Designing a Minibinder for a Bacillaceae Antibiotic Biosynthesis Monooxygenase

How can a small helical protein cover a surface that is partly oily and partly charged? The target, an antibiotic biosynthesis monooxygenase from Bacillaceae, presents phenylalanine, valine and methionine side chains among amides and acidic groups. Burying nonpolar surface is generally favorable, but polar groups that lose their water need new partners.

Target sequence: MNVYMTTGTFDFLKKIENKYPGEMVMMVNQNGALLLHETAGKTVFSAPRRYEAIEAIGEIPNEGFAIMNNIPVTEEGRPLFEHQMKGKGVVLKNVSGLIALRVLRPLTSNTYIIMSVWENETDYEKWQSSPANFLADHQNTISSGQQKIFESAPYTSEYMITE

Starting binder: HRFLAAALAGSGKNPVFRILRLYRELRRLRREEGISGAEAARELRRFVNIARKNGEEIDQETYELRKYFVKRFERLD

Modelled complex:
Amino acid sequence: MNVYMTTGTFDFLKKIENKYPGEMVMMVNQNGALLLHETAGKTVFSAPRRYEAIEAIGEIPNEGFAIMNNIPVTEEGRPLFEHQMKGKGVVLKNVSGLIALRVLRPLTSNTYIIMSVWENETDYEKWQSSPANFLADHQNTISSGQQKIFESAPYTSEYMITE
Amino acid sequence: HRFLAAALAGSGKNPVFRILRLYRELRRLRREEGISGAEAARELRRFVNIARKNGEEIDQETYELRKYFVKRFERLD
Repeated sequence: MNVYMTTGTFDFLKKIENKYPGEMVMMVNQNGALLLHETAGKTVFSAPRRYEAIEAIGEIPNEGFAIMNNIPVTEEGRPLFEHQMKGKGVVLKNVSGLIALRVLRPLTSNTYIIMSVWENETDYEKWQSSPANFLADHQNTISSGQQKIFESAPYTSEYMITE
Repeated sequence: HRFLAAALAGSGKNPVFRILRLYRELRRLRREEGISGAEAARELRRFVNIARKNGEEIDQETYELRKYFVKRFERLD
């Protein structure tokens, strides 16, 4: 499954979305808008960010609260990172409020994305502060100096999915 | 419904998330309680006024979202 993304203003991206009804997901935050396209085929974006979904759970809805955990990984760190991510989706199947999950392998950059989509921000916040939050361990690892796996510190982007 | 914009304008998150939440709620109210597109559009316009009254600077993205969502509601009437 290929996952393509492009960013821009809401108005510009809405014009693209309208050309491909039912194929794209519009995501918006204070920095602008993002179109996400899950497809087996080629991208229609002129300058896409390109990913392969190595884990996928659930269907991405047309409204919801989305989190992208951006994790820059060194070339030598990729096999270990992907090994550590195996099976994490099974643990998340039982999390209240989680609608969808994607582990996205970058095809043209160094940054993996773990994307989760939640019914609301409150359900995400409950999970974020719980012992089941495995993503906090990656942040602690970079802080402890295990930099051979991580190119730089992970960072989180929040979006709302809107029609 | 007239206080919906006030509640969301003061919710403490960035204005983009608040107007998106307002839009989602107004769509629900149109679907489930039958409010008019004109009523929904008025709530969106009131949102910006209330946020400014609370001392917030409203960014360009929030204005563009309001403009787009108002058009969608008025087109449905």

All structures and outcomes here come from computation, and none has been measured in an experiment. Every swap is made in the binder, and each variant is built from and compared with the running best, initially the starting binder.

1. Binder Asp59, in a loop, grazes target Gln30, and Leu65, in helix 4, rests on target Phe10. What do D59E and L65F do together? Prediction: A large loss, so the starting binder stays. The model finds no reliable placement for this variant. A rigid ring at position 65 might crowd target Phe10, but the two swaps cannot be separated.

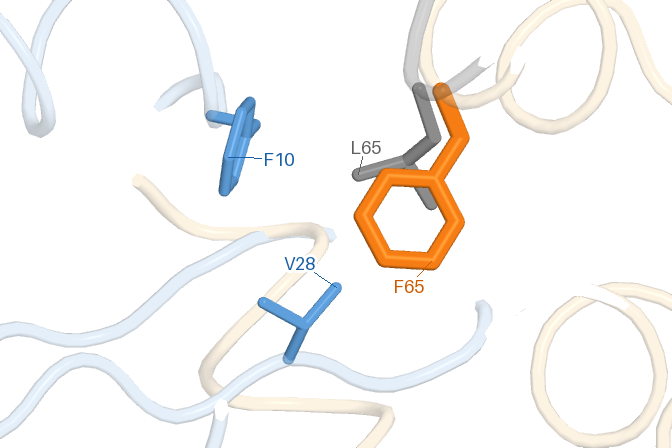
L65F near target Phe10 and Val28, with the variant laid onto the earlier pose, the old side chain gray, the new one orange and target residues blue. Throughout, dashed lines are the polar contacts of just the one model drawn; the text counts only contacts that most of the models share.

2. Binder Phe17, in helix 2, nestles among target Asn29, Phe65, Glu158, Tyr159 and Met160, while Glu61, in helix 4, has no regular partner. How does F17L with E61Y fare? Prediction: It is far less likely to bind, by the model, and is set aside. No dependable complex emerges. Leucine may fill the broad patch less well than an aromatic ring, though the bulky tyrosine could also contribute.

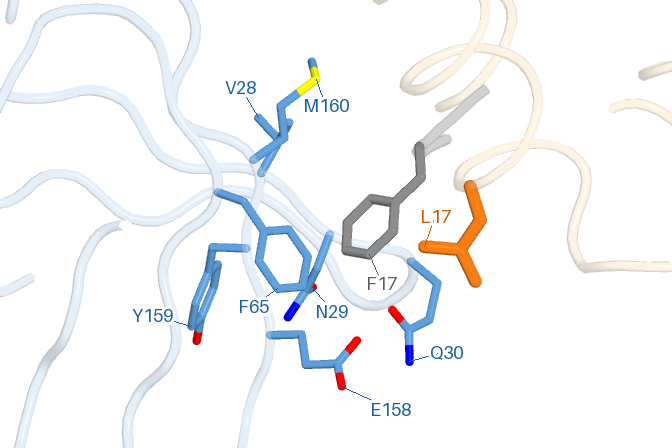
F17L among target Asn29, Phe65, Glu158, Tyr159 and Met160.

3. Binder Arg21, in helix 2, lies against target Met160. What follows from R21Q together with E61D, which shortens the unengaged Glu61? Prediction: The pair is expected to be neutral and is not kept. Gln21 still meets target Met160, and Asp61 touches target Phe10 and hydrogen-bonds to its backbone. Binder Arg72 loses its bond to the backbone of target Glu163, so gains and losses may cancel.

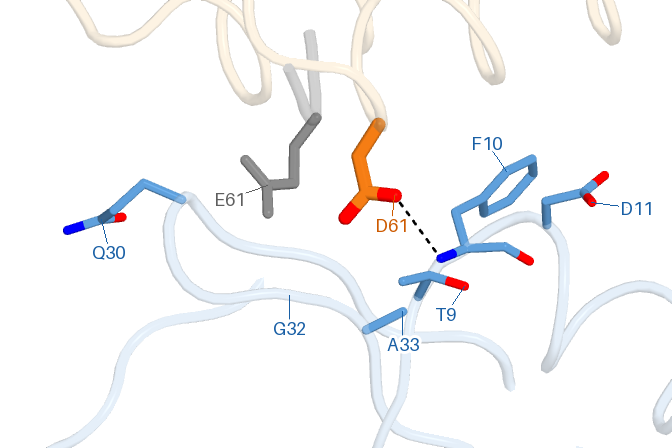
E61D beside target Thr9, Phe10, Asp11 and Gly32.

4. In binder helix 4, Glu64 makes no lasting contact, and Tyr68 leans on target Phe10 and Lys14. What is the effect of E64Q with Y68H? Prediction: This variant is predicted to bind more tightly and becomes the running best. Gln64 lies against target Phe10 and Asp11 and hydrogen-bonds to their backbone. His68 keeps the tyrosine's partners and bonds to the backbone of target Glu163, while binder Lys67 gains a salt bridge to target Asp11. These polar links plausibly secure helix 4.

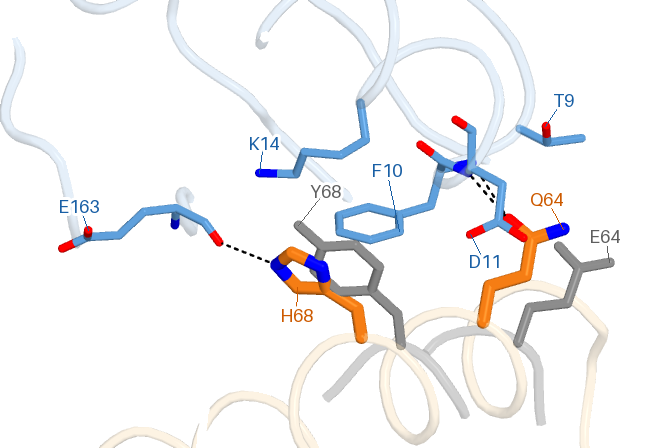
Y68H and E64Q with target Phe10, Asp11, Lys14 and Glu163.

5. Binder Arg27, in helix 2, forms salt bridges with target Glu63 and Glu163, and Gln64 holds the backbone of target Phe10 and Asp11. What about R27K with Q64E? Prediction: Little change is expected, and the running best stands. Lys27 pairs only with target Glu63. Glu64 keeps the backbone bond to target Asp11 but sits near its negative charge, and the bridge from binder Lys67 disappears. This tolerance hints that His68 matters more than Gln64 in variant 4, although neither is tested alone.

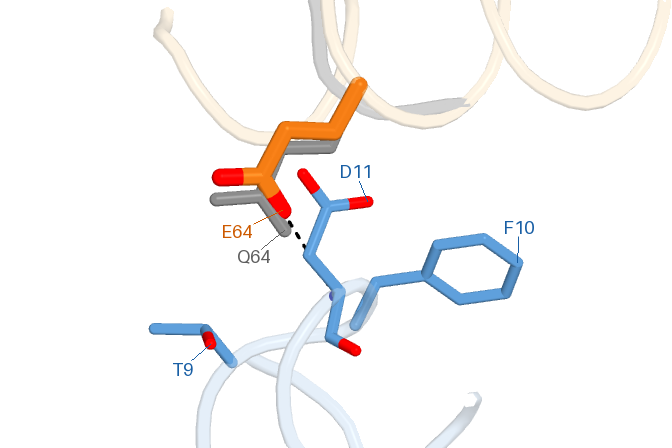
Q64E next to target Thr9, Phe10 and Asp11.

6. Binder Phe17 covers the target's strands, and Leu20, a helical turn away, touches target Met160 and Thr162. How does F17L combine with L20H? Prediction: The pair is expected to hurt badly and is dropped. Leu17 retains only target Phe65 and Met160. His20 keeps the leucine's partners, reaches target Glu63 and hydrogen-bonds to target Thr162. Reduced coverage at position 17 is a likely cause, though a polar ring beside target Met160 may also be costly.

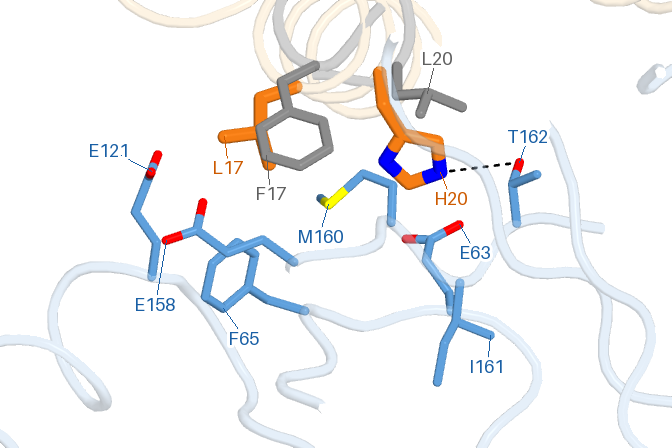
F17L and L20H with target Glu63, Phe65, Met160 and Thr162.

7. Binder Arg24, in helix 2, forms a salt bridge with target Glu63. Binder Glu61 now touches target Gly32 and bonds to the backbone of target Phe10. What do R24K and E61R bring? Prediction: A loss, so neither is kept. Lys24 still touches target Glu63 but trades the bridge for a backbone bond to target Glu119. Arg61 bonds instead to the backbone of target Gln30 and Asn31, and binder Phe17 slips off target Phe65. The lost charge pair or the shifted seating could be responsible.

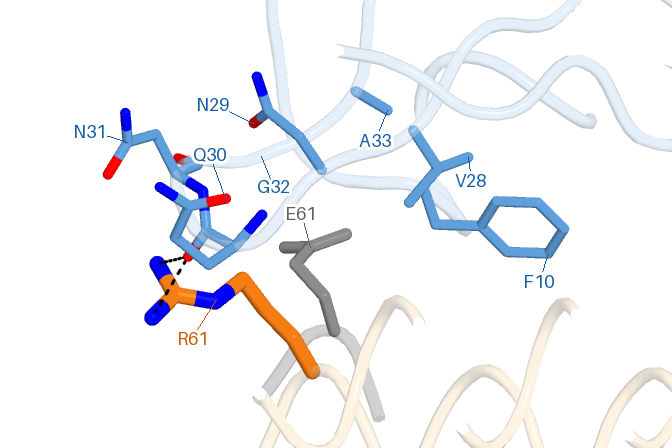
E61R near target Phe10, Gln30, Asn31 and Gly32.

8. In a binder loop, Lys13 pairs with target Glu121 and Asn14 touches target Gln30. Binder Arg27 bridges target Glu63 and Glu163, and Leu65 meets target Phe10. What happens with K13E, N14L, R27G and L65T? Prediction: The set is predicted to be strongly deleterious and is discarded. The variant's position on the target is uncertain. Removing positive charges and adding a negative one probably suits this acidic site poorly, and glycine may loosen helix 2.

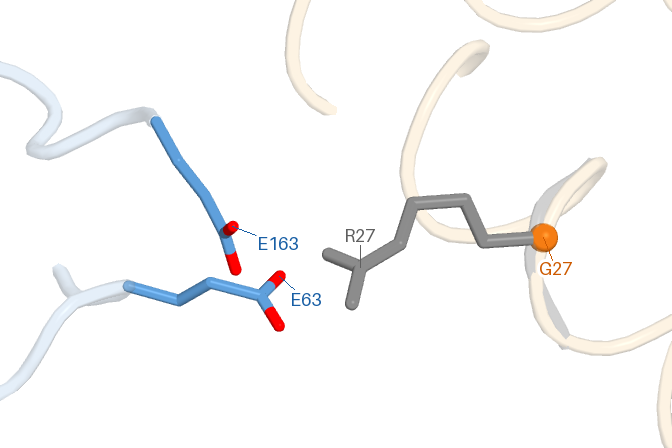
R27G near target Glu63 and Glu163, with the variant superimposed on the earlier pose.

9. Binder Phe17 and Leu20 share target Met160, Arg24 pairs with target Glu63, and Gln64 bonds to the backbone of target Phe10 and Asp11. Where do F17L, L20I, R24D and Q64R lead? Prediction: Binding is expected to be much weaker, and the running best is unchanged. The model gives no trustworthy arrangement to inspect. Asp24 could repel target Glu63, and the nonpolar patch again loses its aromatic partner, but no single swap can be blamed.

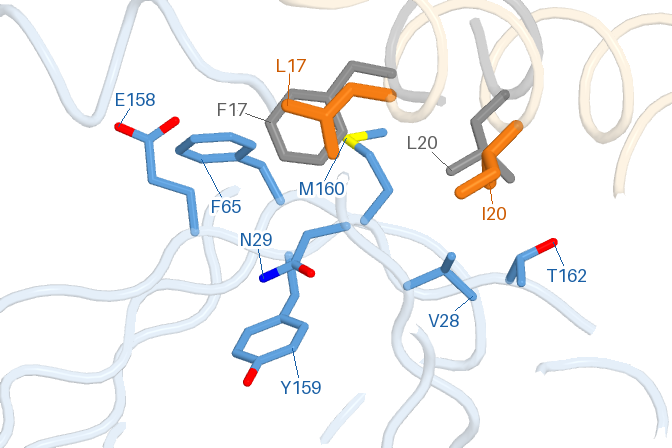
F17L and L20I with target Val28, Phe65, Met160 and Thr162.

10. Binder Phe17 and Leu20 cover the area around target Met160, Lys67 pairs with target Asp11, and His68 contacts target Phe10, Lys14 and Glu163. How do F17S, L20M, K67L and H68I fare? Prediction: They bring a large predicted loss and are not carried forward. No clear binding geometry results. Serine is presumably too small to replace the ring, while the leucine and isoleucine side chains cannot supply the polar links of helix 4.

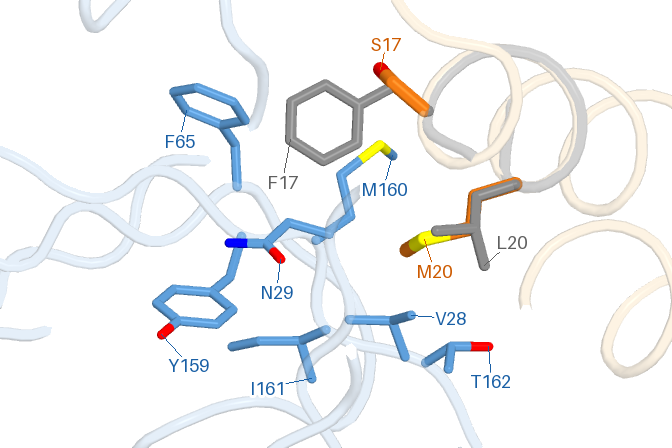
F17S and L20M near target Phe65, Tyr159, Met160 and Thr162, with the variant overlaid on the earlier pose.

11. In binder helix 4, Lys67 forms a salt bridge with target Asp11, and Arg72 forms one with target Glu163 while lying near the target's positive Lys14. What results from K67L with R72N? Prediction: By the model, this variant is much less likely to bind, so it is left behind. Leu67 has no stable partner, Asn72 only brushes target Glu163, and binder Phe17 loses target Phe65. Since variant 5 tolerates losing the Lys67 bridge, the cost may come from Arg72 or from removing both charges.

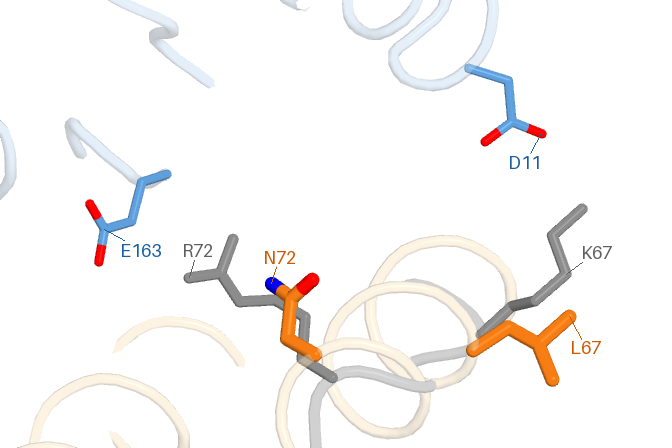
R72N and K67L with target Asp11 and Glu163.

12. Binder Glu61 contacts target Gly32 and the backbone of target Phe10, while Phe69, also in helix 4, skims target Thr162 and Glu163. What do E61N and F69H do? Prediction: They are expected to help, and this variant becomes the running best. Asn61 keeps the backbone bond to target Phe10, and His69 hydrogen-bonds to target Thr162. Shedding a negative charge and giving the threonine a polar partner are both plausible reasons.

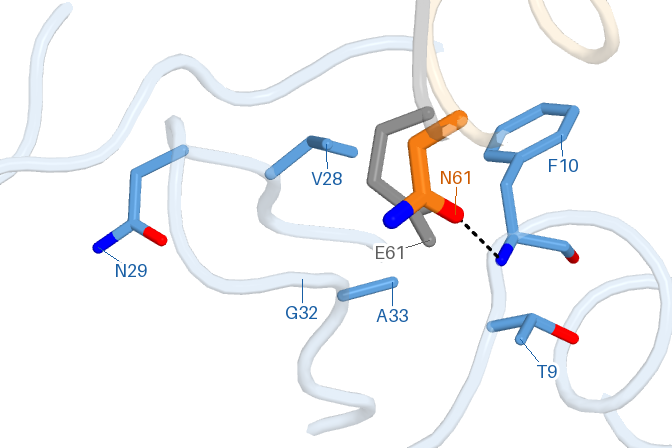
E61N beside target Phe10, Asn29 and Gly32.

13. Binder Lys13 pairs with target Glu121, and Leu65 rests on target Phe10. Binder Ile19, in helix 2, and Asp59 have no consistent contacts. What comes of K13G, I19L, D59T and L65V? Prediction: A gain, and all four swaps enter the running best. Gly13 gives up the salt bridge, and Leu19 stays unengaged. Thr59 bonds to the backbone of target Gln30, Val65 still meets target Phe10, and binder Asn61 adds backbone bonds to target Asn29 and Gly32. The smaller valine may let this region settle closer, though the credit cannot be divided.

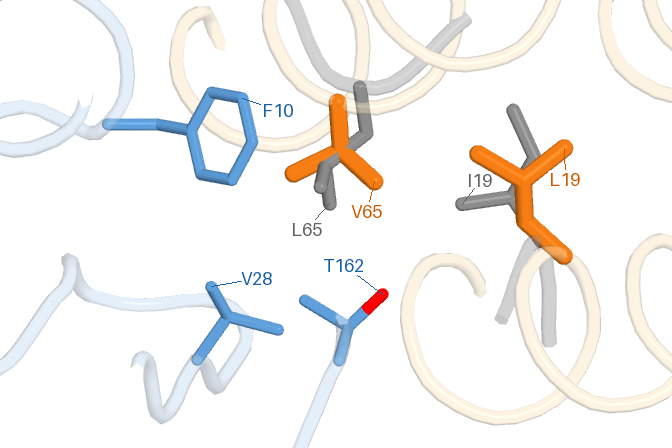
L65V and I19L with target Phe10, Val28 and Thr162.

14. Binder Pro15, in helix 2, lightly touches target Gln30, Phe17 covers the target's strands, Val65 meets target Phe10, and Lys67 pairs with target Asp11. What is the effect of P15L, F17M, V65A and K67A? Prediction: The variant is predicted to bind more weakly and is not adopted. Met17 reaches the same residues as the ring, and Ala65 still touches target Phe10, but Leu15 and Ala67 have no steady partners. Binder Thr59 and Asn61 lose their backbone bonds to target Gln30 and Asn29, respectively. Thinner packing and lost polar links may both count.

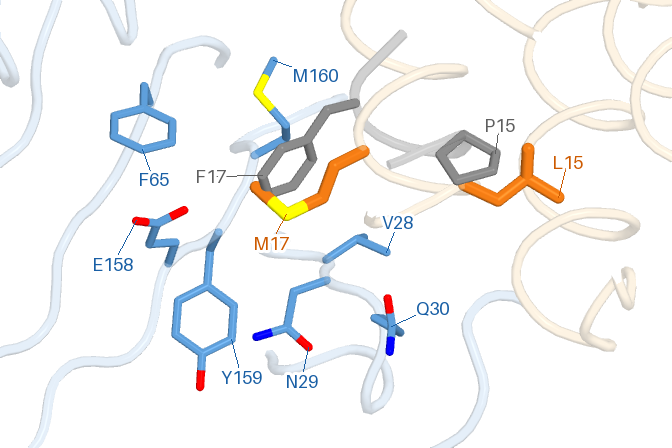
F17M and P15L among target Asn29, Gln30, Phe65 and Met160.

15. Binder Leu20 touches target Met160 and Thr162, and Arg24 lies against target Glu63. Binder Asn61 bonds to the target backbone at Phe10, Asn29 and Gly32, as His68 does at target Glu163. How do L20K, R24V, N61W and H68E turn out? Prediction: They are expected to hurt severely, and the running best stays. The model cannot settle on a placement. Tryptophan may be too large for the asparagine's niche, Lys20 would bring charge to a nonpolar contact, and Glu68 could repel target Glu163.

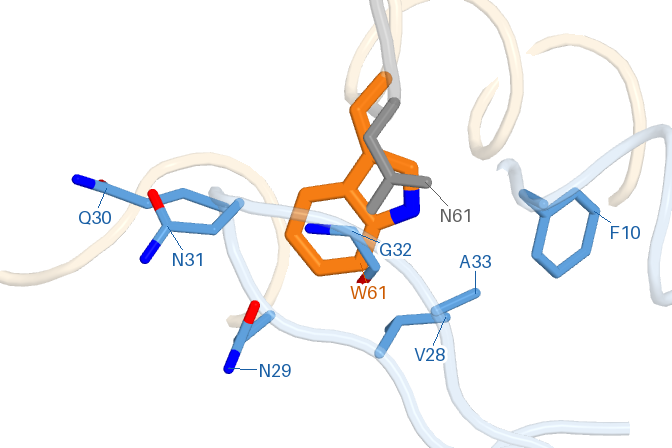
N61W near target Phe10, Asn29 and Gly32, with the variant placed on the earlier pose.

16. In binder helix 2, Val16 touches target Asn29, and Arg27 bridges target Glu63 and Glu163. What do V16I and R27K change? Prediction: Neither a gain nor a loss, and the swaps are not kept. Ile16 additionally reaches target Val28 and Gln30, while Lys27 preserves the salt bridges. Both swaps conserve the chemistry, and the extra contact apparently adds little.

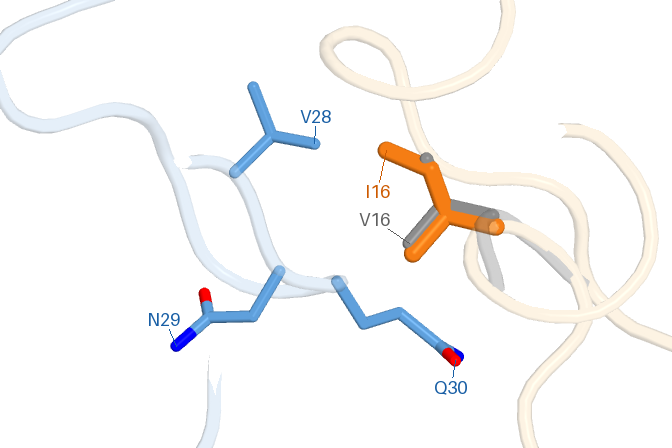
V16I with target Val28, Asn29 and Gln30.

The best design overall is variant 13, which is predicted to bind far more tightly than the starting binder and has a confidently modelled interface. It carries K13G, I19L, D59T, E61N, E64Q, L65V, Y68H and F69H.

Final binder: HRFLAAALAGSGGNPVFRLLRLYRELRRLRREEGISGAEAARELRRFVNIARKNGEEITQNTYQVRKHHVKRFERLD

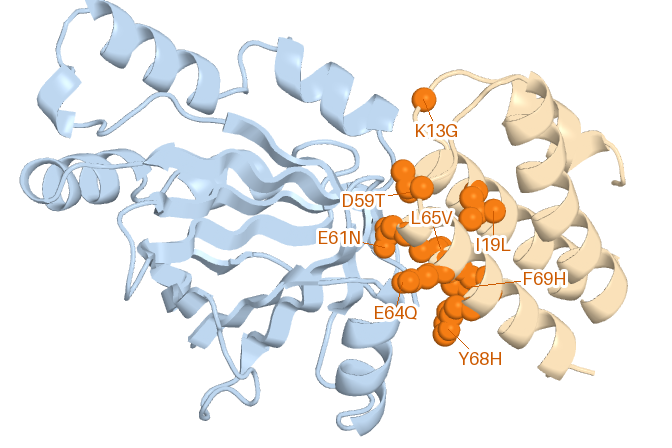
The final complex, with the target pale blue, the binder pale orange and side chains that differ from the start shown as orange spheres.

What does this target want from a binder? The predictions favor a nonpolar center on binder helix 2, with aromatic Phe17 over target Phe65, Tyr159 and Met160, and Leu20 alongside. Around it they favor positive side chains facing target acids: Arg21 at Glu121, Arg24 near Glu63, arginine or lysine at position 27 by Glu63 and Glu163, Lys67 at Asp11, and Arg72 at Glu163.

In and just before binder helix 4, the predictions favor polar side chains of modest size. Thr59, Asn61, Gln64 and His68 hydrogen-bond to the target backbone, and His69 to target Thr162. Valine or leucine at position 65 suits target Phe10.

The predictions disfavor variants that replace binder Phe17, put bulky residues at positions 61 or 65, place polar groups at position 20, or strip away several positive charges. Because the swaps always come in groups, each preference for a single position remains an inference.